Residue replacements in an antibody Fv against a Rho termination factor N-terminal domain-containing protein

The target is a Rho termination factor N-terminal domain-containing protein from Eubacteriales.

Target sequence: MKFDYKVKYKGKWYLPGEEIPEDNEPEVKEEVVLTNDYTKTEINRMSTADLQKLAAEHGVSGAEEIRGAELKKILIEKFGL

Starting Fv, with the heavy and light chains each numbered sequentially: VH: QVQLVQSGGGLVKPGGSLRLSCAASGFTFSSYSMSWIRQAPGKGLEWVSDISGRRGRTEYADFVKGRLTISRDNVKNSMYLHMNSLRVEDTAVYYCARIGKAFDVWGQGTLVTVSA VL: EIVMTQSPGTLSLSPGETATLSCRASQMITKYFVAWYQQRRGQAPRLLIYGSSTRATDTPDRFRGSGSGTDFILTISRLEPEDFAVYYCQYDKVGLYTFGQGTKLEIK

Here is the predicted structure of the unmutated complex.
Amino acid sequence: MKFDYKVKYKGKWYLPGEEIPEDNEPEVKEEVVLTNDYTKTEINRMSTADLQKLAAEHGVSGAEEIRGAELKKILIEKFGL
Amino acid sequence: QVQLVQSGGGLVKPGGSLRLSCAASGFTFSSYSMSWIRQAPGKGLEWVSDISGRRGRTEYADFVKGRLTISRDNVKNSMYLHMNSLRVEDTAVYYCARIGKAFDVWGQGTLVTVSA
Amino acid sequence: EIVMTQSPGTLSLSPGETATLSCRASQMITKYFVAWYQQRRGQAPRLLIYGSSTRATDTPDRFRGSGSGTDFILTISRLEPEDFAVYYCQYDKVGLYTFGQGTKLEIK
């Protein structure tokens, strides 16, 4: 069985679209799980200054000169969100 | 004096278990994602797993197949690799690394040898 | 799935010469996700270049990174004895970190 979001089942995490073993009972959806410390929504709500700082910390050179909208796209891709 | 100091490792038989440790100092540990990278003798670098700083989210390379588990303890400023069902092909030097501007801080490496 | 392919496998040069190391991605990737590492014999790797062209804090300015799309290059001018090591390029994205197979730069 598969889910379109990350789930924890029987102590293991499964990625969106990842097959969960069927040797167990049908599972309860435990929670929507983030792939990093940030969600796409959190990135989209960040100020340009905060995006520039975060991007620089994650190796985006010249982040202080990059527009917030572009930084959102870069970070969403880098974090797999 | 940002530093990662590794411990653990050693010789185990196939099917065995081992826990690797990585102790961090000189930076705010909980603010950084961390990673394990391995290098088989005479071979290149291979990413194993990462774990996020605050929320503890994990990612694994496909070859792991649930046999290796990354974890962290932000109180002890330490990261671990729990290794189970080890195979001969898991023989490698295992490095811990901090994820910043790329893998910008590395531990000294810990040898794991899996041999019958 | 991104594969990073380095060439040449081995490069034999003398101190003072210029080394050019190539890294090719299997598809177009953003320059922000490319990193280069140096590994001297018996040591852990160290970060040299991130974001394809930005030097890490302690990287001498004789190390220069460039490239975009699928083709990325590390150039090392005025080779010093300590520069003879193995160099790895890397695709630097969460959950998909992929290293090239390495280029060994050896003294002639």

All structures and binding outcomes here are computational estimates, and none has been measured.

1. Light Thr30Asn is predicted to strengthen binding over the starting design. In CDR-L1, threonine only grazes target Glu77, while asparagine grazes both Glu77 and Ile74. The pose shifts, separating heavy Arg55 from target Leu34 and light Tyr32 from target Ile66. These contacts do not readily explain the gain. The mutant becomes the reference, the best design so far, on which further replacements are made and judged.

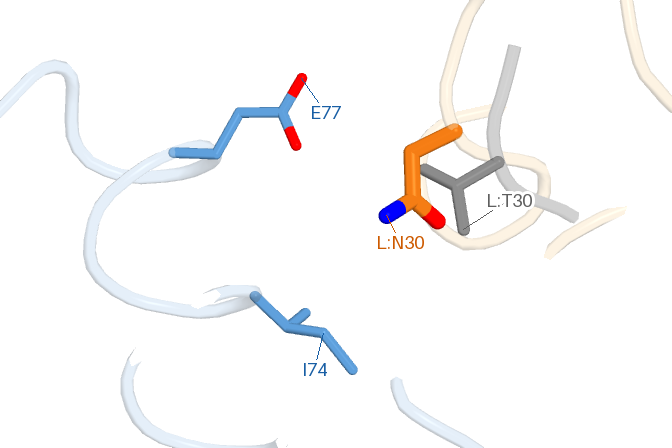
Light Thr30Asn, with the old side chain gray, the new one orange, and target Ile74 and Glu77 blue. Only one of the repeated predictions is pictured each time, with dashes for its possible hydrogen bonds; the text goes by what most predictions agree on, which may be fewer bonds.

2. With light Asn30Ala, predicted affinity decreases. Alanine gives up the faint contacts with target Ile74 and Glu77, and the pose moves. Light Tyr32 gains a backbone hydrogen bond to target Lys78, but light Phe33 leaves target Ile74 and light Thr54 no longer rests against target Ser61. Asparagine, which stays, may help indirectly by positioning the loop.

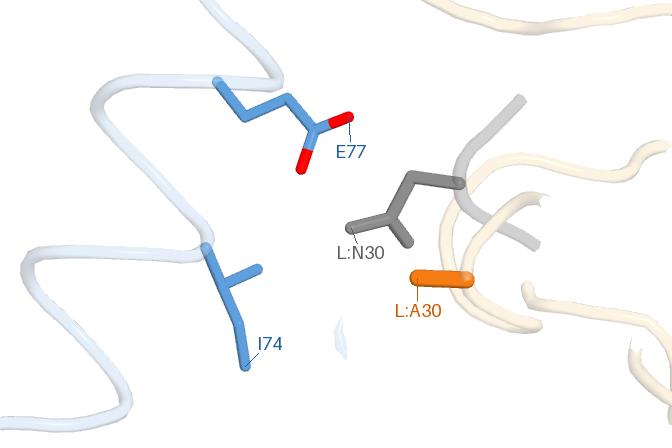
Light Asn30Ala beside target Ile74 and Glu77.

3. Heavy Thr58Ser with light Tyr32Lys is predicted to weaken binding greatly. In the reference, heavy Thr58 in CDR-H2 has no consistent target contact, while light Tyr32 lies against target Val60 and Ile74. A charged lysine may suit that hydrophobic patch poorly, but the mutant has no reliably modelled complex, and neither replacement is tested alone.

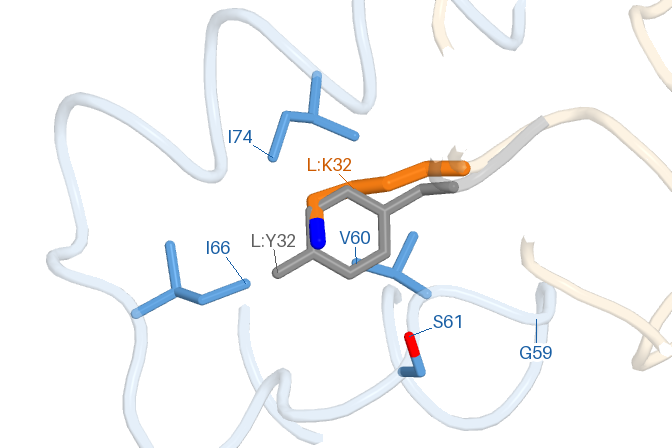
Light Tyr32Lys with target Val60, Ile66 and Ile74.

4. Pairing light Tyr32His with light Phe33Met lowers predicted affinity. Histidine keeps tyrosine's contacts with target Val60 and Ile74 and adds a hydrogen bond to the Ser61 backbone. Methionine retains phenylalanine's contacts with target Glu77 and Lys78 but misses Ile74, and light Thr54 loses its packing against target Ser61. The effects of these CDR-L1 neighbours cannot be separated, and the reference stands.

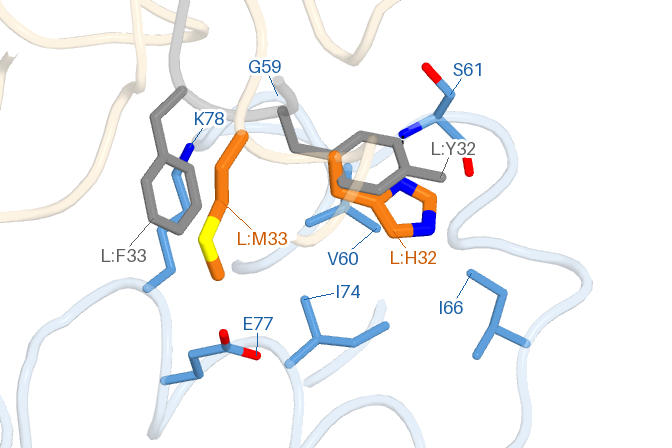
Light Tyr32His and Phe33Met among target Val60, Ser61, Ile74, Glu77 and Lys78.

5. Predicted affinity falls sharply with heavy Ser52Lys and light Gly51Lys. The CDR-H2 serine hydrogen-bonds to target Asp37, and the CDR-L2 glycine brushes target Gly59. Long side chains may not fit where these small residues approach the target, though the mutant's placement is too uncertain to show this.

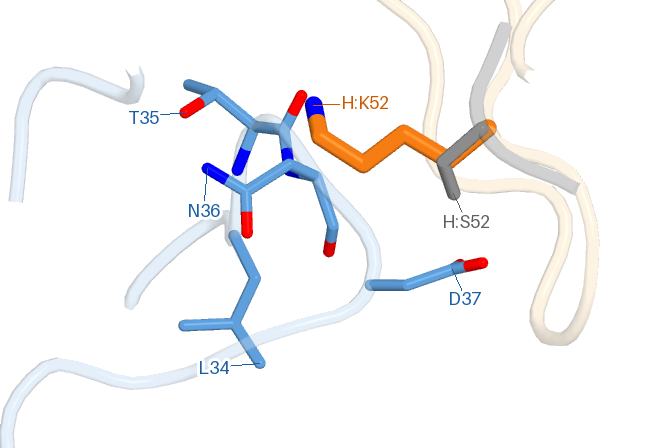
Heavy Ser52Lys, laid onto the reference pose, near target Asn36 and Asp37.

6. Heavy Arg55Lys with light Tyr32His increases predicted affinity. In CDR-H2, lysine preserves arginine's hydrogen bonds with target Asp37 and its salt bridge to Glu42. Histidine stays against target Val60 and trades Ile74 for Ser61, hydrogen-bonding to its backbone. Light Gly51 also gains a backbone hydrogen bond to that serine, while light Thr54 loses its packing there. The new polar contacts plausibly help, although the lysine may contribute too. Both replacements enter the reference.

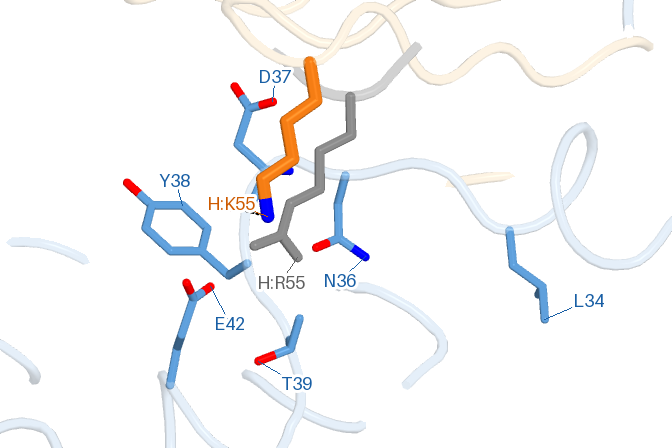
Heavy Arg55Lys with target Asp37 and Glu42.

7. Heavy Glu59Tyr plus light Lys93Asp is predicted to weaken binding severely. Heavy Glu59 in CDR-H2 has no stable target partner, whereas light Lys93 in CDR-L3 lies along target Glu77 and Lys78. Aspartate is shorter and might be repelled by that glutamate, but no dependable pose emerges, and the tyrosine could share the blame.

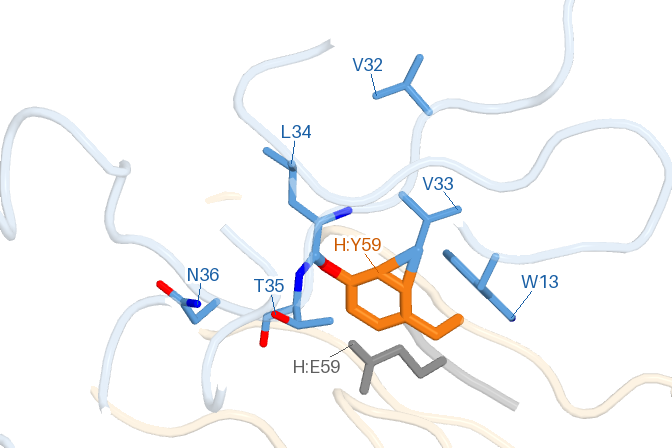
Heavy Glu59Tyr with target Trp13 and the stretch from Val32 to Asn36.

8. Combining heavy Gly100Glu and light His32Arg brings a large decrease in predicted affinity. The CDR-H3 glycine skims target Glu57, His58 and Gly59, and the histidine engages target Val60 and Ser61. Glutamate could crowd the interface and repel target Glu57, or arginine could be too long for its site. Without a trustworthy model of the complex, both ideas remain conjecture.

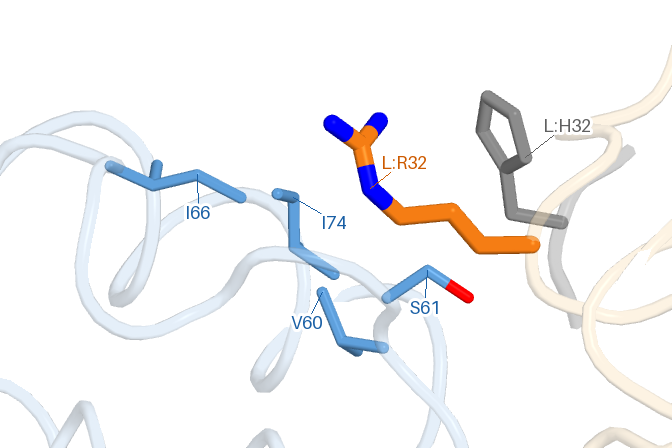
Light His32Arg near target Val60, Ser61, Ile66 and Ile74.

9. Heavy Lys101Arg with the reversion light His32Tyr is predicted to weaken binding. In CDR-H3, arginine keeps lysine's contacts with target Glu57 and Gly59 but drops the hydrogen bond to the Ala56 backbone. In a shifted pose, tyrosine meets target Val60, Ile66 and Ile74. Light residues 32 and 51 lose their hydrogen bonds to target Ser61, although light Thr54 settles against it again. The added packing may not repay the lost bonds, and neither replacement is kept.

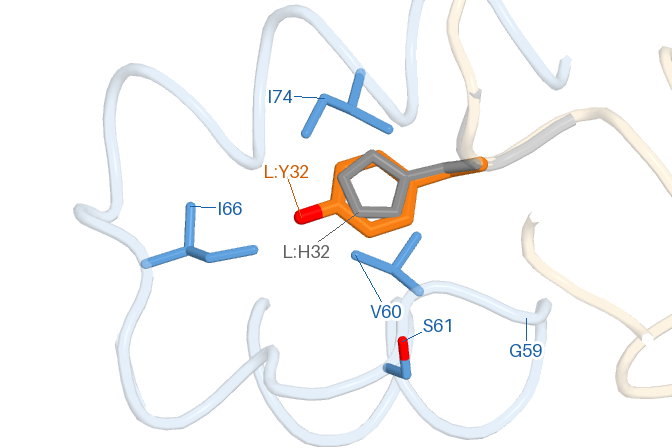
Light His32Tyr with target Val60, Ser61, Ile66 and Ile74, the old binder laid onto the new pose.

10. Predicted affinity increases with heavy Ser31Asn and heavy Asp104Glu. Serine in CDR-H1 makes no lasting contact, whereas asparagine forms a backbone-to-backbone hydrogen bond with target Thr35, suggesting an effect on loop conformation. Heavy position 104 in CDR-H3 has no steady partner on the target before or after, and heavy Lys55 loses its salt bridge to target Glu42. Either replacement could be responsible, and both pass into the new reference.

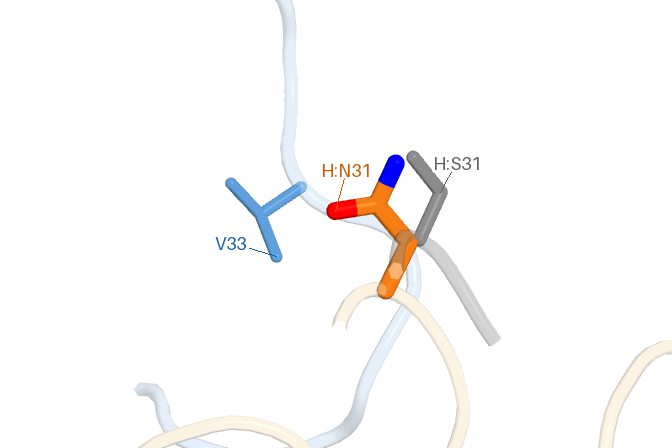
Heavy Ser31Asn beside target Val33.

11. Light Tyr50Arg is predicted to weaken binding substantially. This framework tyrosine rests on target Gly59, while arginine only brushes Gly59, Val60 and Ser61. Heavy Lys101 also loses its hydrogen bond to the target Ala56 backbone. Glycine leaves its backbone exposed, and a flat ring probably covers that surface better than a flexible, charged chain.

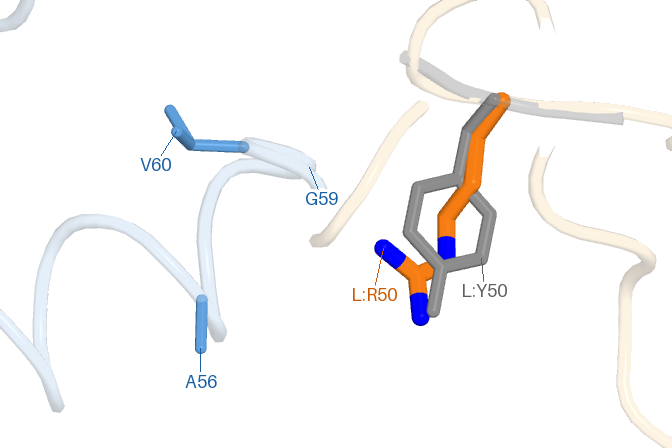
Light Tyr50Arg with target Ala56, Gly59 and Val60.

12. Heavy Lys101Ile decreases predicted affinity. Isoleucine retains the backbone hydrogen bond with target Glu57 and the packing against Glu57 and Gly59. Lacking an amino group, it cannot reproduce the current reference's hydrogen bond to the target Ala56 backbone or its salt bridge with Glu57, which probably accounts for the loss.

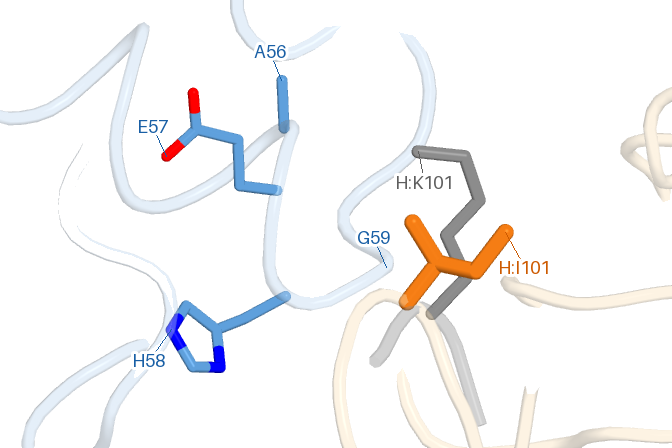
Heavy Lys101Ile against target Ala56, Glu57, His58 and Gly59.

13. With light Lys93Asn, predicted affinity drops steeply. Asparagine loses lysine's hold on target Glu77 and Lys78. Neighbouring light Val94 also loses its backbone hydrogen bond with target Lys78 and its packing against Lys78 and Phe79. A new hydrogen bond from light Asn30 to target Glu77 does not compensate. The long lysine appears to keep this part of CDR-L3 seated on the target helix, consistent with mutant 7.

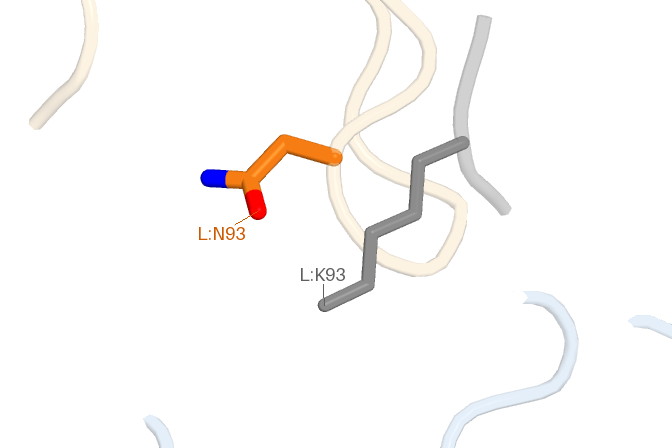
Light Lys93Asn, the old binder laid onto the new pose, with no target residue close enough to draw.

14. Heavy Gly56Leu with light Ser53Asn leaves predicted affinity about the same. Leucine in CDR-H2 only grazes target Asp37, as glycine does. Asparagine in CDR-L2 turns a faint contact with target Ser61 into a hydrogen bond, and heavy Lys55 regains its salt bridge to target Glu42. Extra polar contacts need not improve a prediction, and the reference is retained.

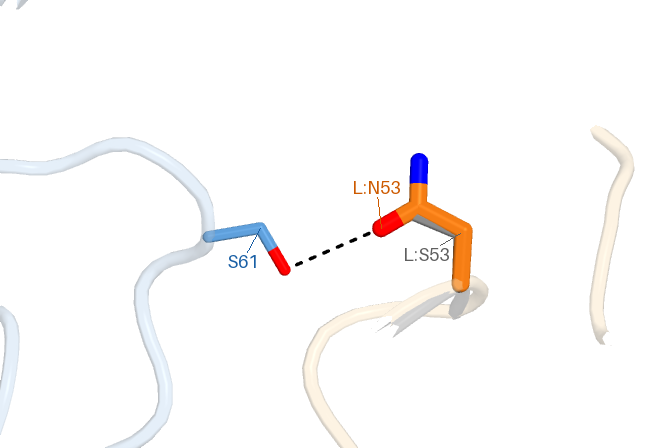
Light Ser53Asn beside target Ser61, the old binder laid onto the new pose.

15. Predicted binding is essentially unchanged by heavy Ser52Arg with light Phe33Ile. Arginine exchanges serine's hydrogen bond to target Asp37 for one to the Asn36 backbone while leaning on Asp37, so a long side chain can fit here. Isoleucine keeps target Glu77 and Lys78 but loses Ile74. Heavy Gly56 and Gly100 gain backbone hydrogen bonds to target Asp37 and His58, respectively, and heavy Lys55 bridges to target Glu42. Meanwhile heavy Asn31 and Arg54 lose their bonds to target Thr35 and Asp37, and heavy Tyr32 leaves target Leu34. Gains and losses seem to cancel, and the pair is not adopted.

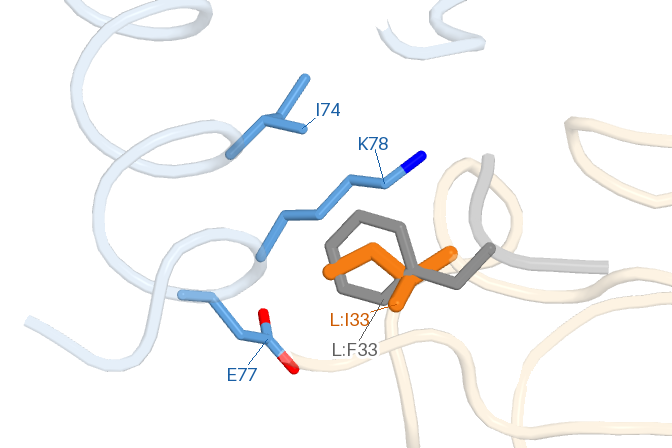
Light Phe33Ile with target Ile74, Glu77 and Lys78.

16. Heavy Tyr32Gln and light Gly51Leu together are predicted to weaken binding greatly. In the reference, the CDR-H1 tyrosine touches target Leu34, and the glycine backbone hydrogen-bonds to target Ser61. The mutant cannot be placed with confidence. As in mutant 5, a bulky residue at light position 51 may lack room, but neither mutant isolates that change.

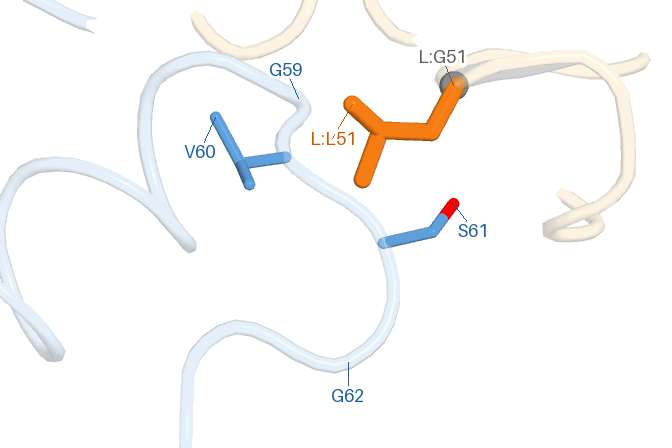
Light Gly51Leu, laid onto the reference pose, near target Gly59, Val60, Ser61 and Gly62.

17. Heavy Lys101Ser causes a large decrease in predicted affinity. Of lysine's contacts, only the backbone hydrogen bond with target Glu57 survives. Isoleucine in mutant 12 still presses against target Glu57 and Gly59 and costs less, which suggests that both lysine's hydrocarbon stem and its charged tip contribute.

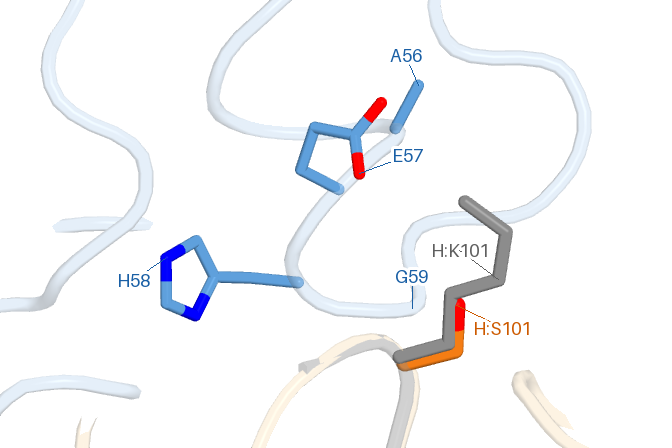
Heavy Lys101Ser with target Ala56, Glu57, His58 and Gly59.

18. Light His32Phe with light Val94Glu is predicted to weaken binding sharply. Phenylalanine contacts target Val60, Ile66 and Ile74 but cannot make histidine's hydrogen bond to the Ser61 backbone. Glutamate keeps valine's backbone bond with target Lys78 and its contact with Phe79, loses the packing against Lys78, and reaches Thr35 and Asn36, hydrogen-bonding to the latter. Heavy Asn31, Tyr32 and Ser33 lose contacts with target Thr35, Leu34 and Asn36, respectively. Glutamate may compete with CDR-H1, though either replacement could contribute to the loss.

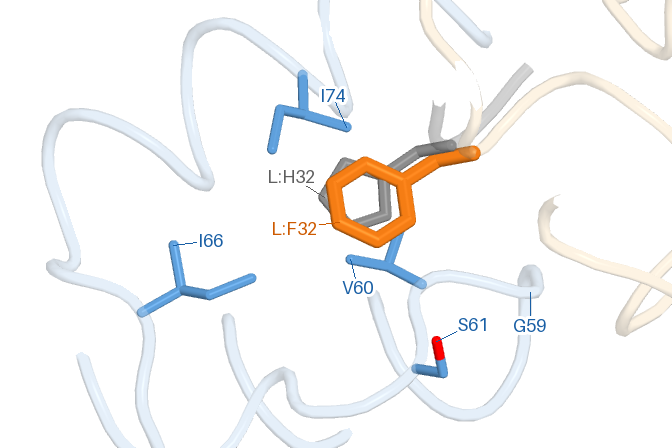
Light His32Phe among target Val60, Ser61, Ile66 and Ile74.

The best design overall is mutant 10, with a confidently modelled interface and far higher predicted affinity than the start. It carries heavy Ser31Asn, Arg55Lys and Asp104Glu, together with light Thr30Asn and Tyr32His.

Final sequence: VH: QVQLVQSGGGLVKPGGSLRLSCAASGFTFSNYSMSWIRQAPGKGLEWVSDISGRKGRTEYADFVKGRLTISRDNVKNSMYLHMNSLRVEDTAVYYCARIGKAFEVWGQGTLVTVSA VL: EIVMTQSPGTLSLSPGETATLSCRASQMINKHFVAWYQQRRGQAPRLLIYGSSTRATDTPDRFRGSGSGTDFILTISRLEPEDFAVYYCQYDKVGLYTFGQGTKLEIK

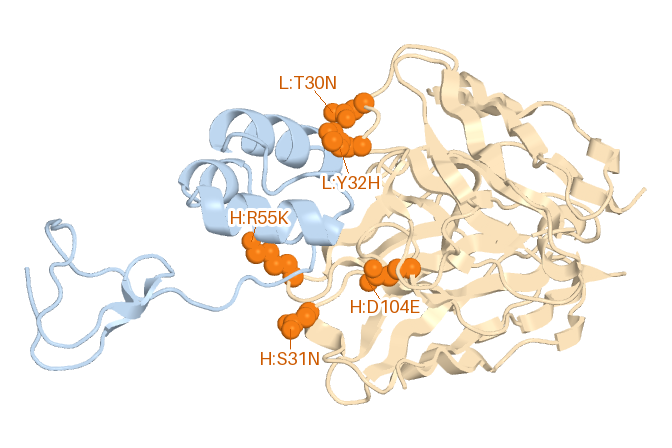
The whole final complex, with the target pale blue, the binder pale orange, and side chains that differ from the start as orange spheres.

Along the target loop from Val33 to Asp37, the predictions favor hydrogen bonds from heavy Ser33 and Ser52 and from the backbones of heavy Asn31 and Gly53 to Lys55, with heavy Tyr32 covering target Leu34. The salt bridge to target Glu42 appears dispensable.

From target Ala56 to Ser61, they favor a long, positive lysine at heavy 101, an aromatic ring at light 50, and probably glycine at light 51. Histidine at light 32 joins light Gly51 and Thr54 in hydrogen-bonding to target Ser61, although its benefit is never isolated.

At the target helix from Ile74 to Phe79, they favor a long lysine at light 93, supported by acidic light Asp92 opposite target Lys78, hydrophobic side chains at light 33 and 94, and asparagine at light 30 on the rim.

The predictions most clearly disfavor shortening heavy Lys101 or light Lys93, arginine at light 50, and alanine at light 30. Paired replacements also caution, less certainly, against bulk at light 51, lysine or arginine at light 32, and glutamate at heavy 100 or light 94.